Biochemist: The target's site has a tryptophan set in a loop, next to helices rich in histidines and aromatic rings. The protein is a ClbS/DfsB family four-helix bundle from a Chloroflexota bacterium, and the design is a 63-residue minibinder.

Target sequence: MDEKTRIIQQLDQAREKMRAVLADVDPNIDIHPPWKMKEVLAHITGWDDASIASLHAHAAGDVPDTPAERGIDHYNASTVSERESLSYKHVVSEWETTRELLKAAIRELPPEKLEAPMVFPWGSSGSIAQLMATFANHEEEHANFIRELMNEAV

Starting binder: SRLERWLEELVEKAEGILREAERRGDSEESEELKEEAINLLMSIMLALPSSEEFMERVERLMQ

Structure prediction before any mutation:
């Protein structure tokens, strides 16, 4: 199995875990007060946006694009705030669509860019496989937390 | 808090992976375990705002 396919499967597996959660969750429960399900999805979408920006700059050989260089906490707050006025349904749609754009950015990478170290959204450097595994783990852990929360709610 | 317990459990998981990597010594398996722990610690750092003390703890584990 080639490297791009492996990376995309990791993202898809994590996404499927979250999709299963979404099928069962009441979108009005508090997850990480003040965050509800909409804010969690906006947060994940924001990191897909950041990854896309960094990947595009890397693929083009341009100056690194580091949307989270001012701090991870700052970026988390801004991406949730930017989507405050959107409906839950709109954010779910954006969450799906943005992930498809991320996967497309990975598929379109030249082979030499896939193997080369890149600058991550927060300014450090590493492999694309490492960055994508980090985000797959990130989404999976959110899904795990929400599932545990739902199992504890009575 | 529930969030604090969740974050603590993830850190404990990463610590366990790092202890296993140390037990494996110099090996490919040890390096793979270290990478797994670093990926988990990074996913924690991305999850939500946390205290400066917690972030310093996570950063020390990644060294």
């Amino acid at each position: 199995m080639d490297e791009k396919t492996r990376i995309i499967q990791q993202l898809d597996q994590a996404r499927e875990k979250m999709r299963a959660v979404l099928a069962d969750v009441d979108p009005n429960i508090d997850i990480h007060p003040p965050w509800k399900m909409k804010e969690v999805l906006a947060h994940i979408t924001g990191w897909d946006d950041a990854s896309i920006a960094s990947l595009h700059a890397h693929a083009a050989g341009d100056v690194p694009d580091t949307p989270a260089e001012r701090g991870i906490d700052h970026y988390n707050a801004s991406t949730v705030s930017e989507r405050e006025s959107l409906s839950y349904k709109h954010v779910v749609s954006e969450w799906e669509t943005t992930r498809e754009l991320l996967k497309a950015a990975i598929r379109e990478l030249p082979p030499e860019k896939l193997e080369a170290p890149m600058v991550f959204p927060w300014g450090s450097s590493g492999s694309i496989a490492q960055l994508m595994a980090t985000f797959a783990n990130h989404e999976e852990e959110h899904a795990n937390f929400i599932r545990e929360l739902m199992n504890e709610a009575v | 808090s529930r969030l604090e317990r969740w974050l603590e459990e993830l850190v404990e998981k990463a610590e366990g992976i790092l202890r296993e990597a140390e037990r494996r010594g110099d090996s490919e398996e040890s390096e793979e375990l270290k990478e797994e722990a670093i990926n988990l610690l990074m996913s924690i750092m991305l999850a939500l705002p946390s205290s400066e003390e917690f972030m310093e703890r996570v950063e020390r584990l990644m060294q």

How do they fit together?

Structural biologist: Every structure and binding outcome here comes from a model, not from a measurement. That tryptophan is the target's W122. The binder's second helix lays M42 and L46 against it, while its first helix brings R2 and W6 to the target's F145.

Biochemist: Is L to A at position 46 worth synthesizing for tighter binding?

Structural biologist: No, it is predicted to bind worse. The binder's L46 nestles among the target's W47, I72, W122, F135 and H138, with backbone hydrogen bonds to H43 and N76. The mutant has no reliable pose, but a methyl group presumably leaves much of that pocket empty.

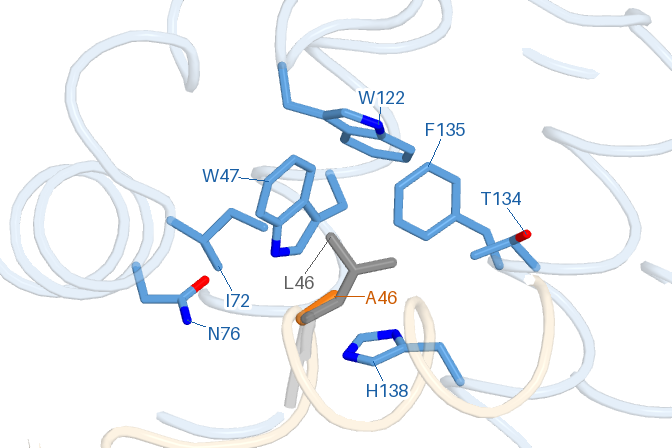
L to A at position 46 near W47, W122 and F135, with the old side chain gray, the new one orange and target residues blue. These views use one predicted model apiece and draw its polar contacts as dashes; the discussion ignores those that don't recur across predictions.

Biochemist: Is L to E at position 3 a gain, a loss or neutral?

Structural biologist: Neutral, by prediction. L3, in the first helix, only grazes the target's H32. Glutamate rests against it and forms a hydrogen bond, and the binder's M42 picks up the target's Q130. Perhaps water would satisfy the glutamate equally well. We keep leucine.

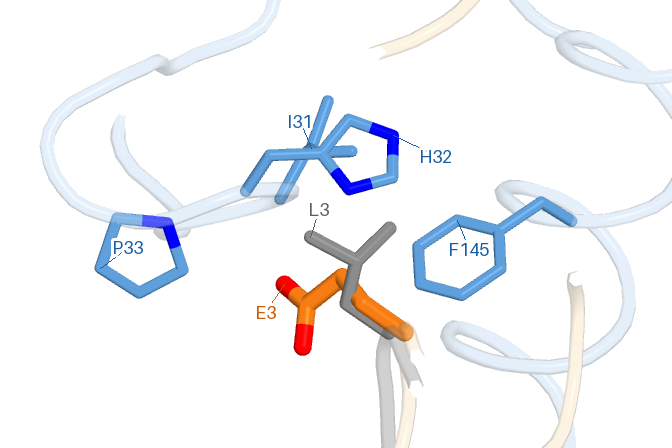
L to E at position 3, with the target's H32 and F145.

Biochemist: Would M to W at position 45 bind less well than the working design?

Structural biologist: Yes, less well, the model says. M45, in the second helix, just brushes the target's I72. Tryptophan yields no trustworthy pose, so I can only guess that its rigid rings are hard to accommodate there.

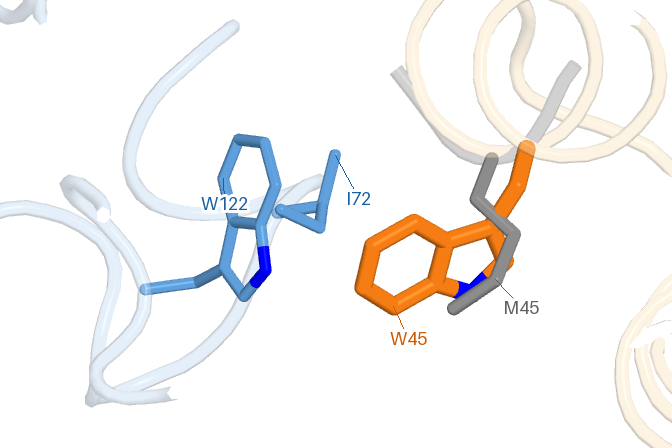
M to W at position 45, with the target's I72 and W122.

Biochemist: Does L to E at position 10 bind more tightly?

Structural biologist: Yes, it is predicted to, and it becomes the working design. Both residues lie against the target's E141, and glutamate puts like charges together, so the local contact doesn't explain it. The benefit may come from elsewhere in the first helix: the binder's L3 now sits against H32 and F145, W6 hydrogen-bonds to E141, and E9 no longer crowds the similarly charged E148.

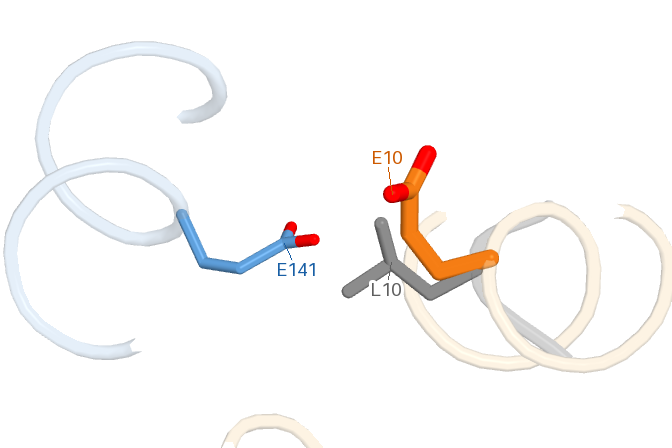
L to E at position 10, with the target's E141.

Biochemist: Could P to R at position 49 give a tighter hold?

Structural biologist: No, a looser hold is expected. P49, in the loop after the second helix, lightly touches the target's H32 and D73. Arginine could in principle pair with D73, but no dependable pose emerges. Proline's rigidity may help shape this loop.

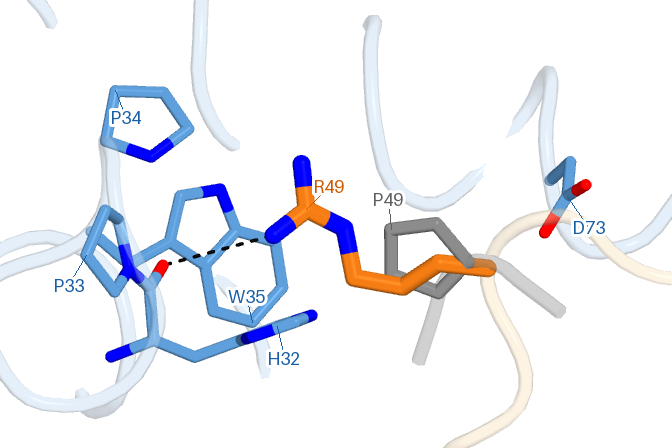
P to R at position 49, with the target's H32, W35 and D73.

Biochemist: Is M to F at position 42, together with P to R at position 49, worth making?

Structural biologist: No, predicted binding is far worse, and the pose is uncertain. The binder's M42 had been lying against the target's W122 and T134. The drop exceeds that for arginine alone, suggesting that a stiff ring fits there less well than flexible methionine, at least in this combination.

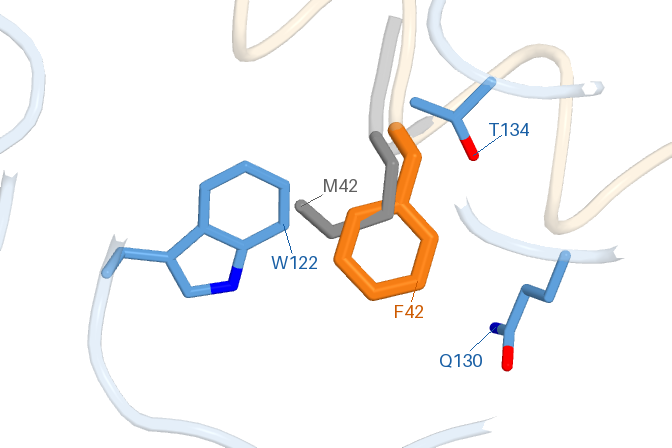
M to F at position 42, with the target's W122, Q130 and T134.

Biochemist: How would you label N to V at position 39?

Structural biologist: A large predicted gain, which we carry forward. N39, in the second helix, skims the target's Q130, A133, T134 and N137. Valine settles on A133, the binder's E35 hydrogen-bonds to Q130, and M42 adds contacts with F120 and Q130. A compact nonpolar group probably suits alanine's methyl better than an amide does, helping the helix seat itself.

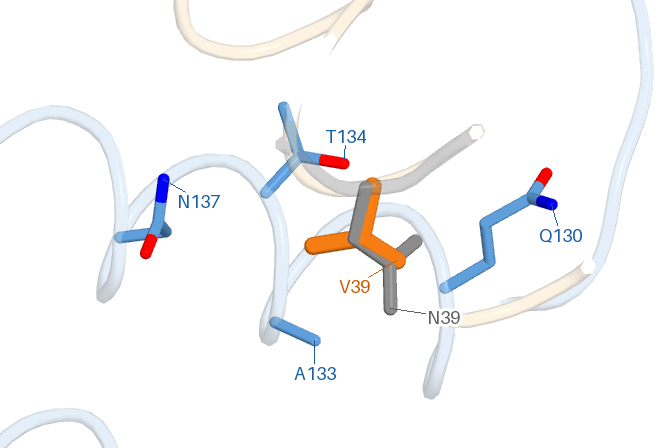
N to V at position 39, with the target's Q130, A133, T134 and N137.

Biochemist: Would L to V at position 3 plus V to Q at position 39 bind less well?

Structural biologist: Yes, far less well in the prediction, with no pose I would trust. The binder's L3 had covered the target's H32 and F145, and V39 had covered A133. Shortening the first or making the second polar could each hurt, and this mutant cannot separate them.

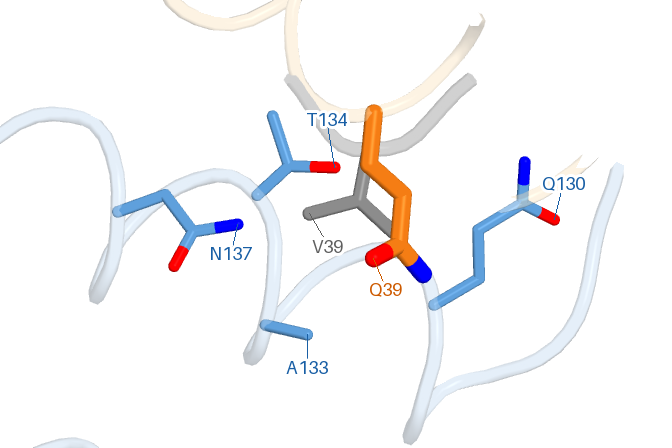
V to Q at position 39, with the target's A133, T134 and N137.

Biochemist: Does L to E at position 46 bind more tightly than the working design?

Structural biologist: No, the computed binding is much weaker. Glutamate still reaches the target's W47, W122, F135 and H138, but loses I72, and its backbone bonds to H43 and H138 instead of H43 and N76. Burying a charge among aromatic rings is the likely cost.

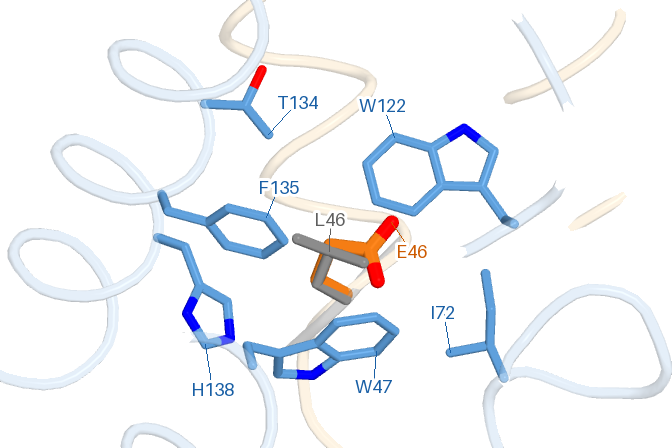
L to E at position 46, with the target's W47, W122, F135 and H138.

Biochemist: Could L to M at position 40 tighten the hold?

Structural biologist: No, the modelled hold stays similar. L40, in the second helix, now only grazes the target's N137 and E141, and methionine grazes just N137. There seems little to gain or lose, and leucine stays.

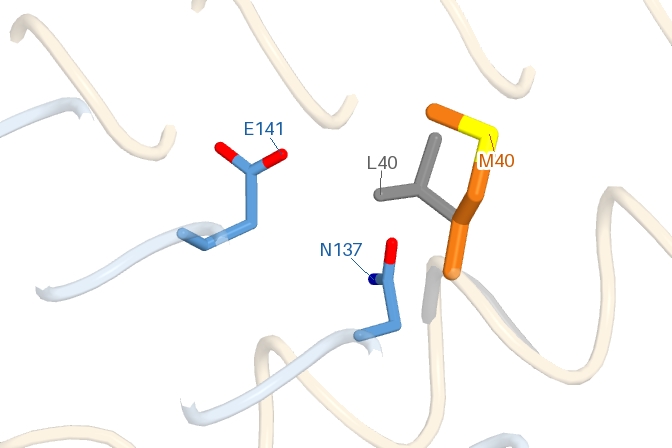
L to M at position 40, with the target's N137 and E141.

Biochemist: Is L to K at position 40 worth synthesizing?

Structural biologist: Probably not, since predicted binding looks unchanged. Lysine turns leucine's faint contacts into a salt bridge with the target's E141. At the edge of an interface, such a pair may only repay the cost of shedding water. We don't adopt it.

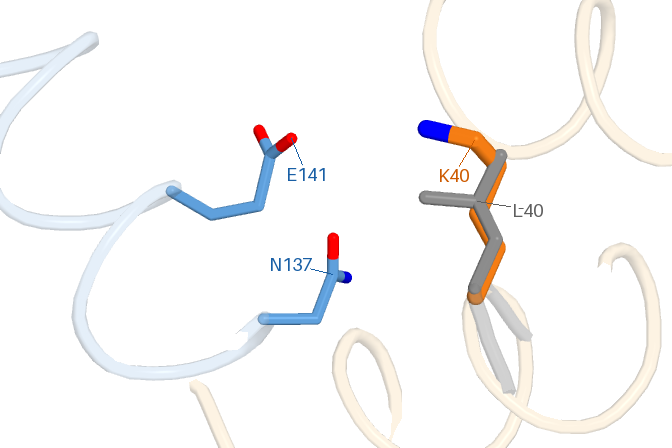
L to K at position 40, with the target's N137 and E141.

Biochemist: And L to V at position 40: gain, loss or neutral?

Structural biologist: A predicted loss. Valine brushes the target's N137 much as methionine does, so contacts don't account for it. Leucine, methionine and lysine all favor helices more than the beta-branched valine, which may matter where there is little packing to compensate.

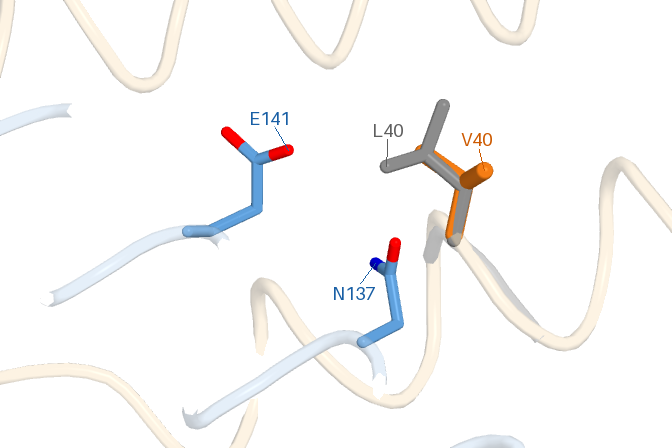
L to V at position 40, with the target's N137 and E141.

Biochemist: Would V to L at position 39 with M to F at position 42 bind less well?

Structural biologist: Yes, far less well, as modelled. Residue 39 moves from the target's A133 to T134. Residue 42 keeps W122 and T134 but trades F120 and Q130 for I72. The binder's E35 loses its bond to Q130, although S43 gains one to the T134 backbone and the L48 backbone one to N76. The bulkier pair may shift the helix, but I can't divide the blame.

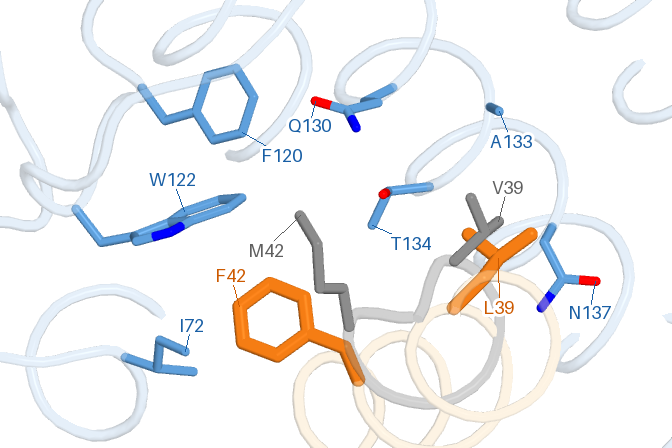
V to L at position 39 and M to F at position 42, with the target's F120, W122, A133 and T134.

Biochemist: Does L to N at position 46 with L to R at position 48 bind more tightly?

Structural biologist: No, much less tightly, by prediction. Asparagine gives up the target's I72, W122 and N76. In the binder's loop, L48 had skimmed D73 and N76, whereas arginine lies on H32 and W35 and bonds to the H32 backbone. I suspect the polar group in the aromatic pocket, though neither substitution is isolated.

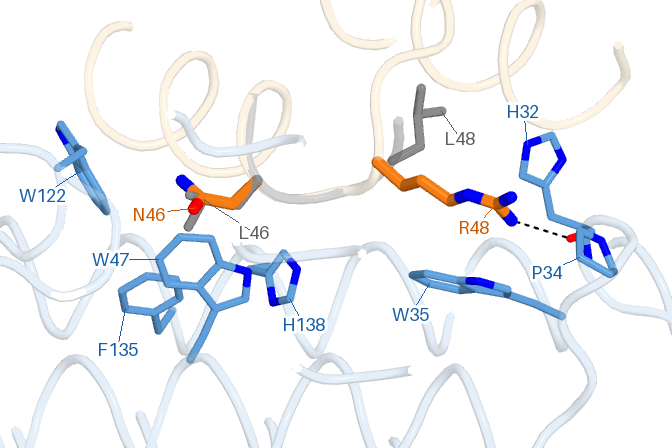
L to N at position 46 and L to R at position 48, with the target's H32, W35, W47 and F135.

Biochemist: Could L to V at position 46 with S to A at position 50 give a tighter hold?

Structural biologist: No, the expected hold is similar, so neither is kept. Valine loses the target's I72 but retains W47, W122, F135 and H138, adding a backbone bond to W47. Loop residue 50 just touches D73 either way. The pocket seems to tolerate a slightly smaller branched hydrocarbon, at least in this pair.

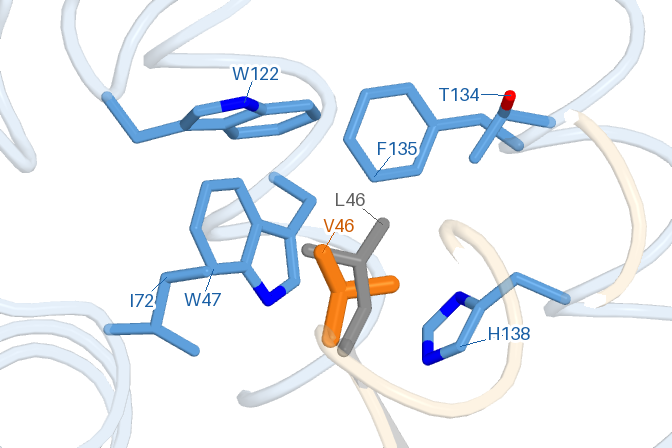
L to V at position 46, with the target's W47, I72, W122 and F135.

Biochemist: Is A to F at position 47 with L to N at position 48 worth making?

Structural biologist: Yes, likely worth it: predicted binding improves, and both enter the working design. The binder's A47, ending the second helix, scarcely reaches the target's H43, H138 and H142. Phenylalanine lies against H138, E141 and H142, while N48 makes closer contact with D73 and N76 than leucine did. The ring plausibly fills spare room and the amide suits polar neighbors, but the credit belongs to the pair.

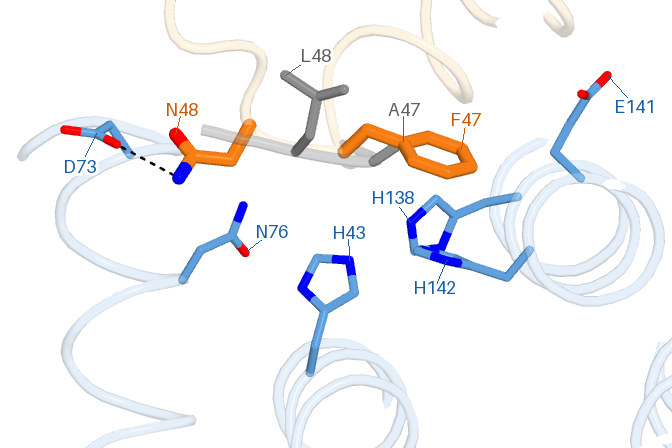
A to F at position 47 and L to N at position 48, with the target's D73, N76, H138 and H142.

Biochemist: What label goes on L to D at position 40 with F to Y at position 47?

Structural biologist: Loss, the model says. Aspartate replaces a glancing contact with a hydrogen bond to the target's N137. Tyrosine keeps phenylalanine's contacts and bonds to the backbone of E141 and H142, with its own backbone bonding to N76. The binder's N48 trades D73 for W35. Aspartate's weak helix preference or burial of the hydroxyl could outweigh the new bonds.

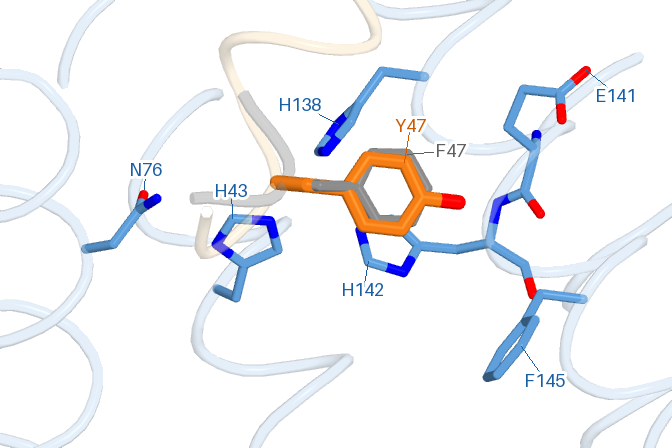
F to Y at position 47, with the target's H138, E141 and H142.

Biochemist: Would L to Y at position 46 bind less well?

Structural biologist: Yes, it is predicted to bind far less well. Tyrosine keeps leucine's contacts and adds the target's I72 and T134, while the binder's E35 stops packing against Q130. Touching more need not mean fitting better, and the ring and hydroxyl may overfill the pocket.

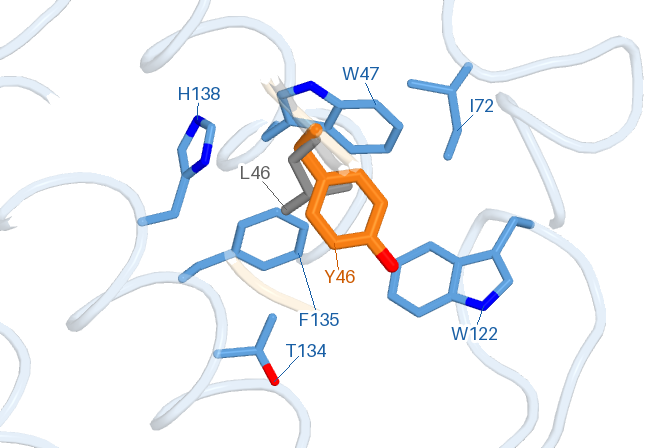
L to Y at position 46, with the target's W47, W122, T134 and F135.

Biochemist: Which design comes out best overall?

Structural biologist: The one with L to E at position 10, N to V at position 39, A to F at position 47 and L to N at position 48. It is predicted to bind far better than the start, with a confidently modelled interface.

Final binder: SRLERWLEEEVEKAEGILREAERRGDSEESEELKEEAIVLLMSIMLFNPSSEEFMERVERLMQ

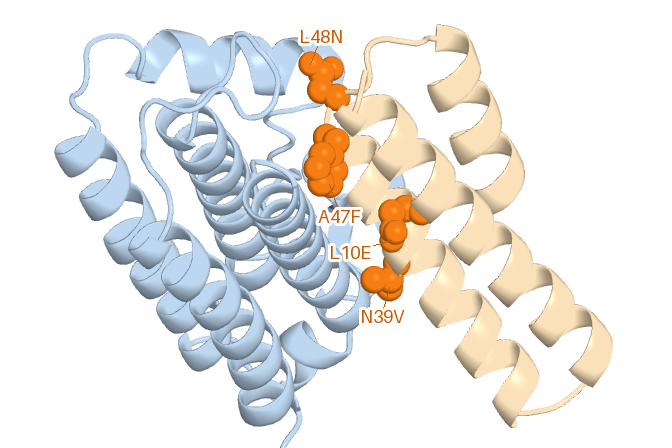
The whole final complex, with the target pale blue, the binder pale orange and side chains that differ from the start as orange spheres.

Biochemist: So what does this target want from a binder?

Structural biologist: The predictions favor a medium-sized branched hydrocarbon at binder position 46, among the target's W47, W122, F135 and H138. Around it they favor compact valine at 39 on A133, flexible methionine at 42 on F120 and W122, and phenylalanine at 47 by H138 and H142, paired with asparagine at 48. On the first helix, they prefer glutamate to leucine at 10, with L3 and W6 against the target's F145. The binder's R2 salt bridge to E152 and S43 hydrogen bond to N137 also contribute contacts, though neither position is varied.

Position 40 accepts long, helix-friendly side chains. The predictions disfavor tiny, charged or bulky residues at 46, tryptophan at 45, arginine for proline at 49 and, on evidence from paired substitutions, valine's replacement at 39 or a ring at 42. An extra hydrogen bond or salt bridge is no guarantee of better predicted binding.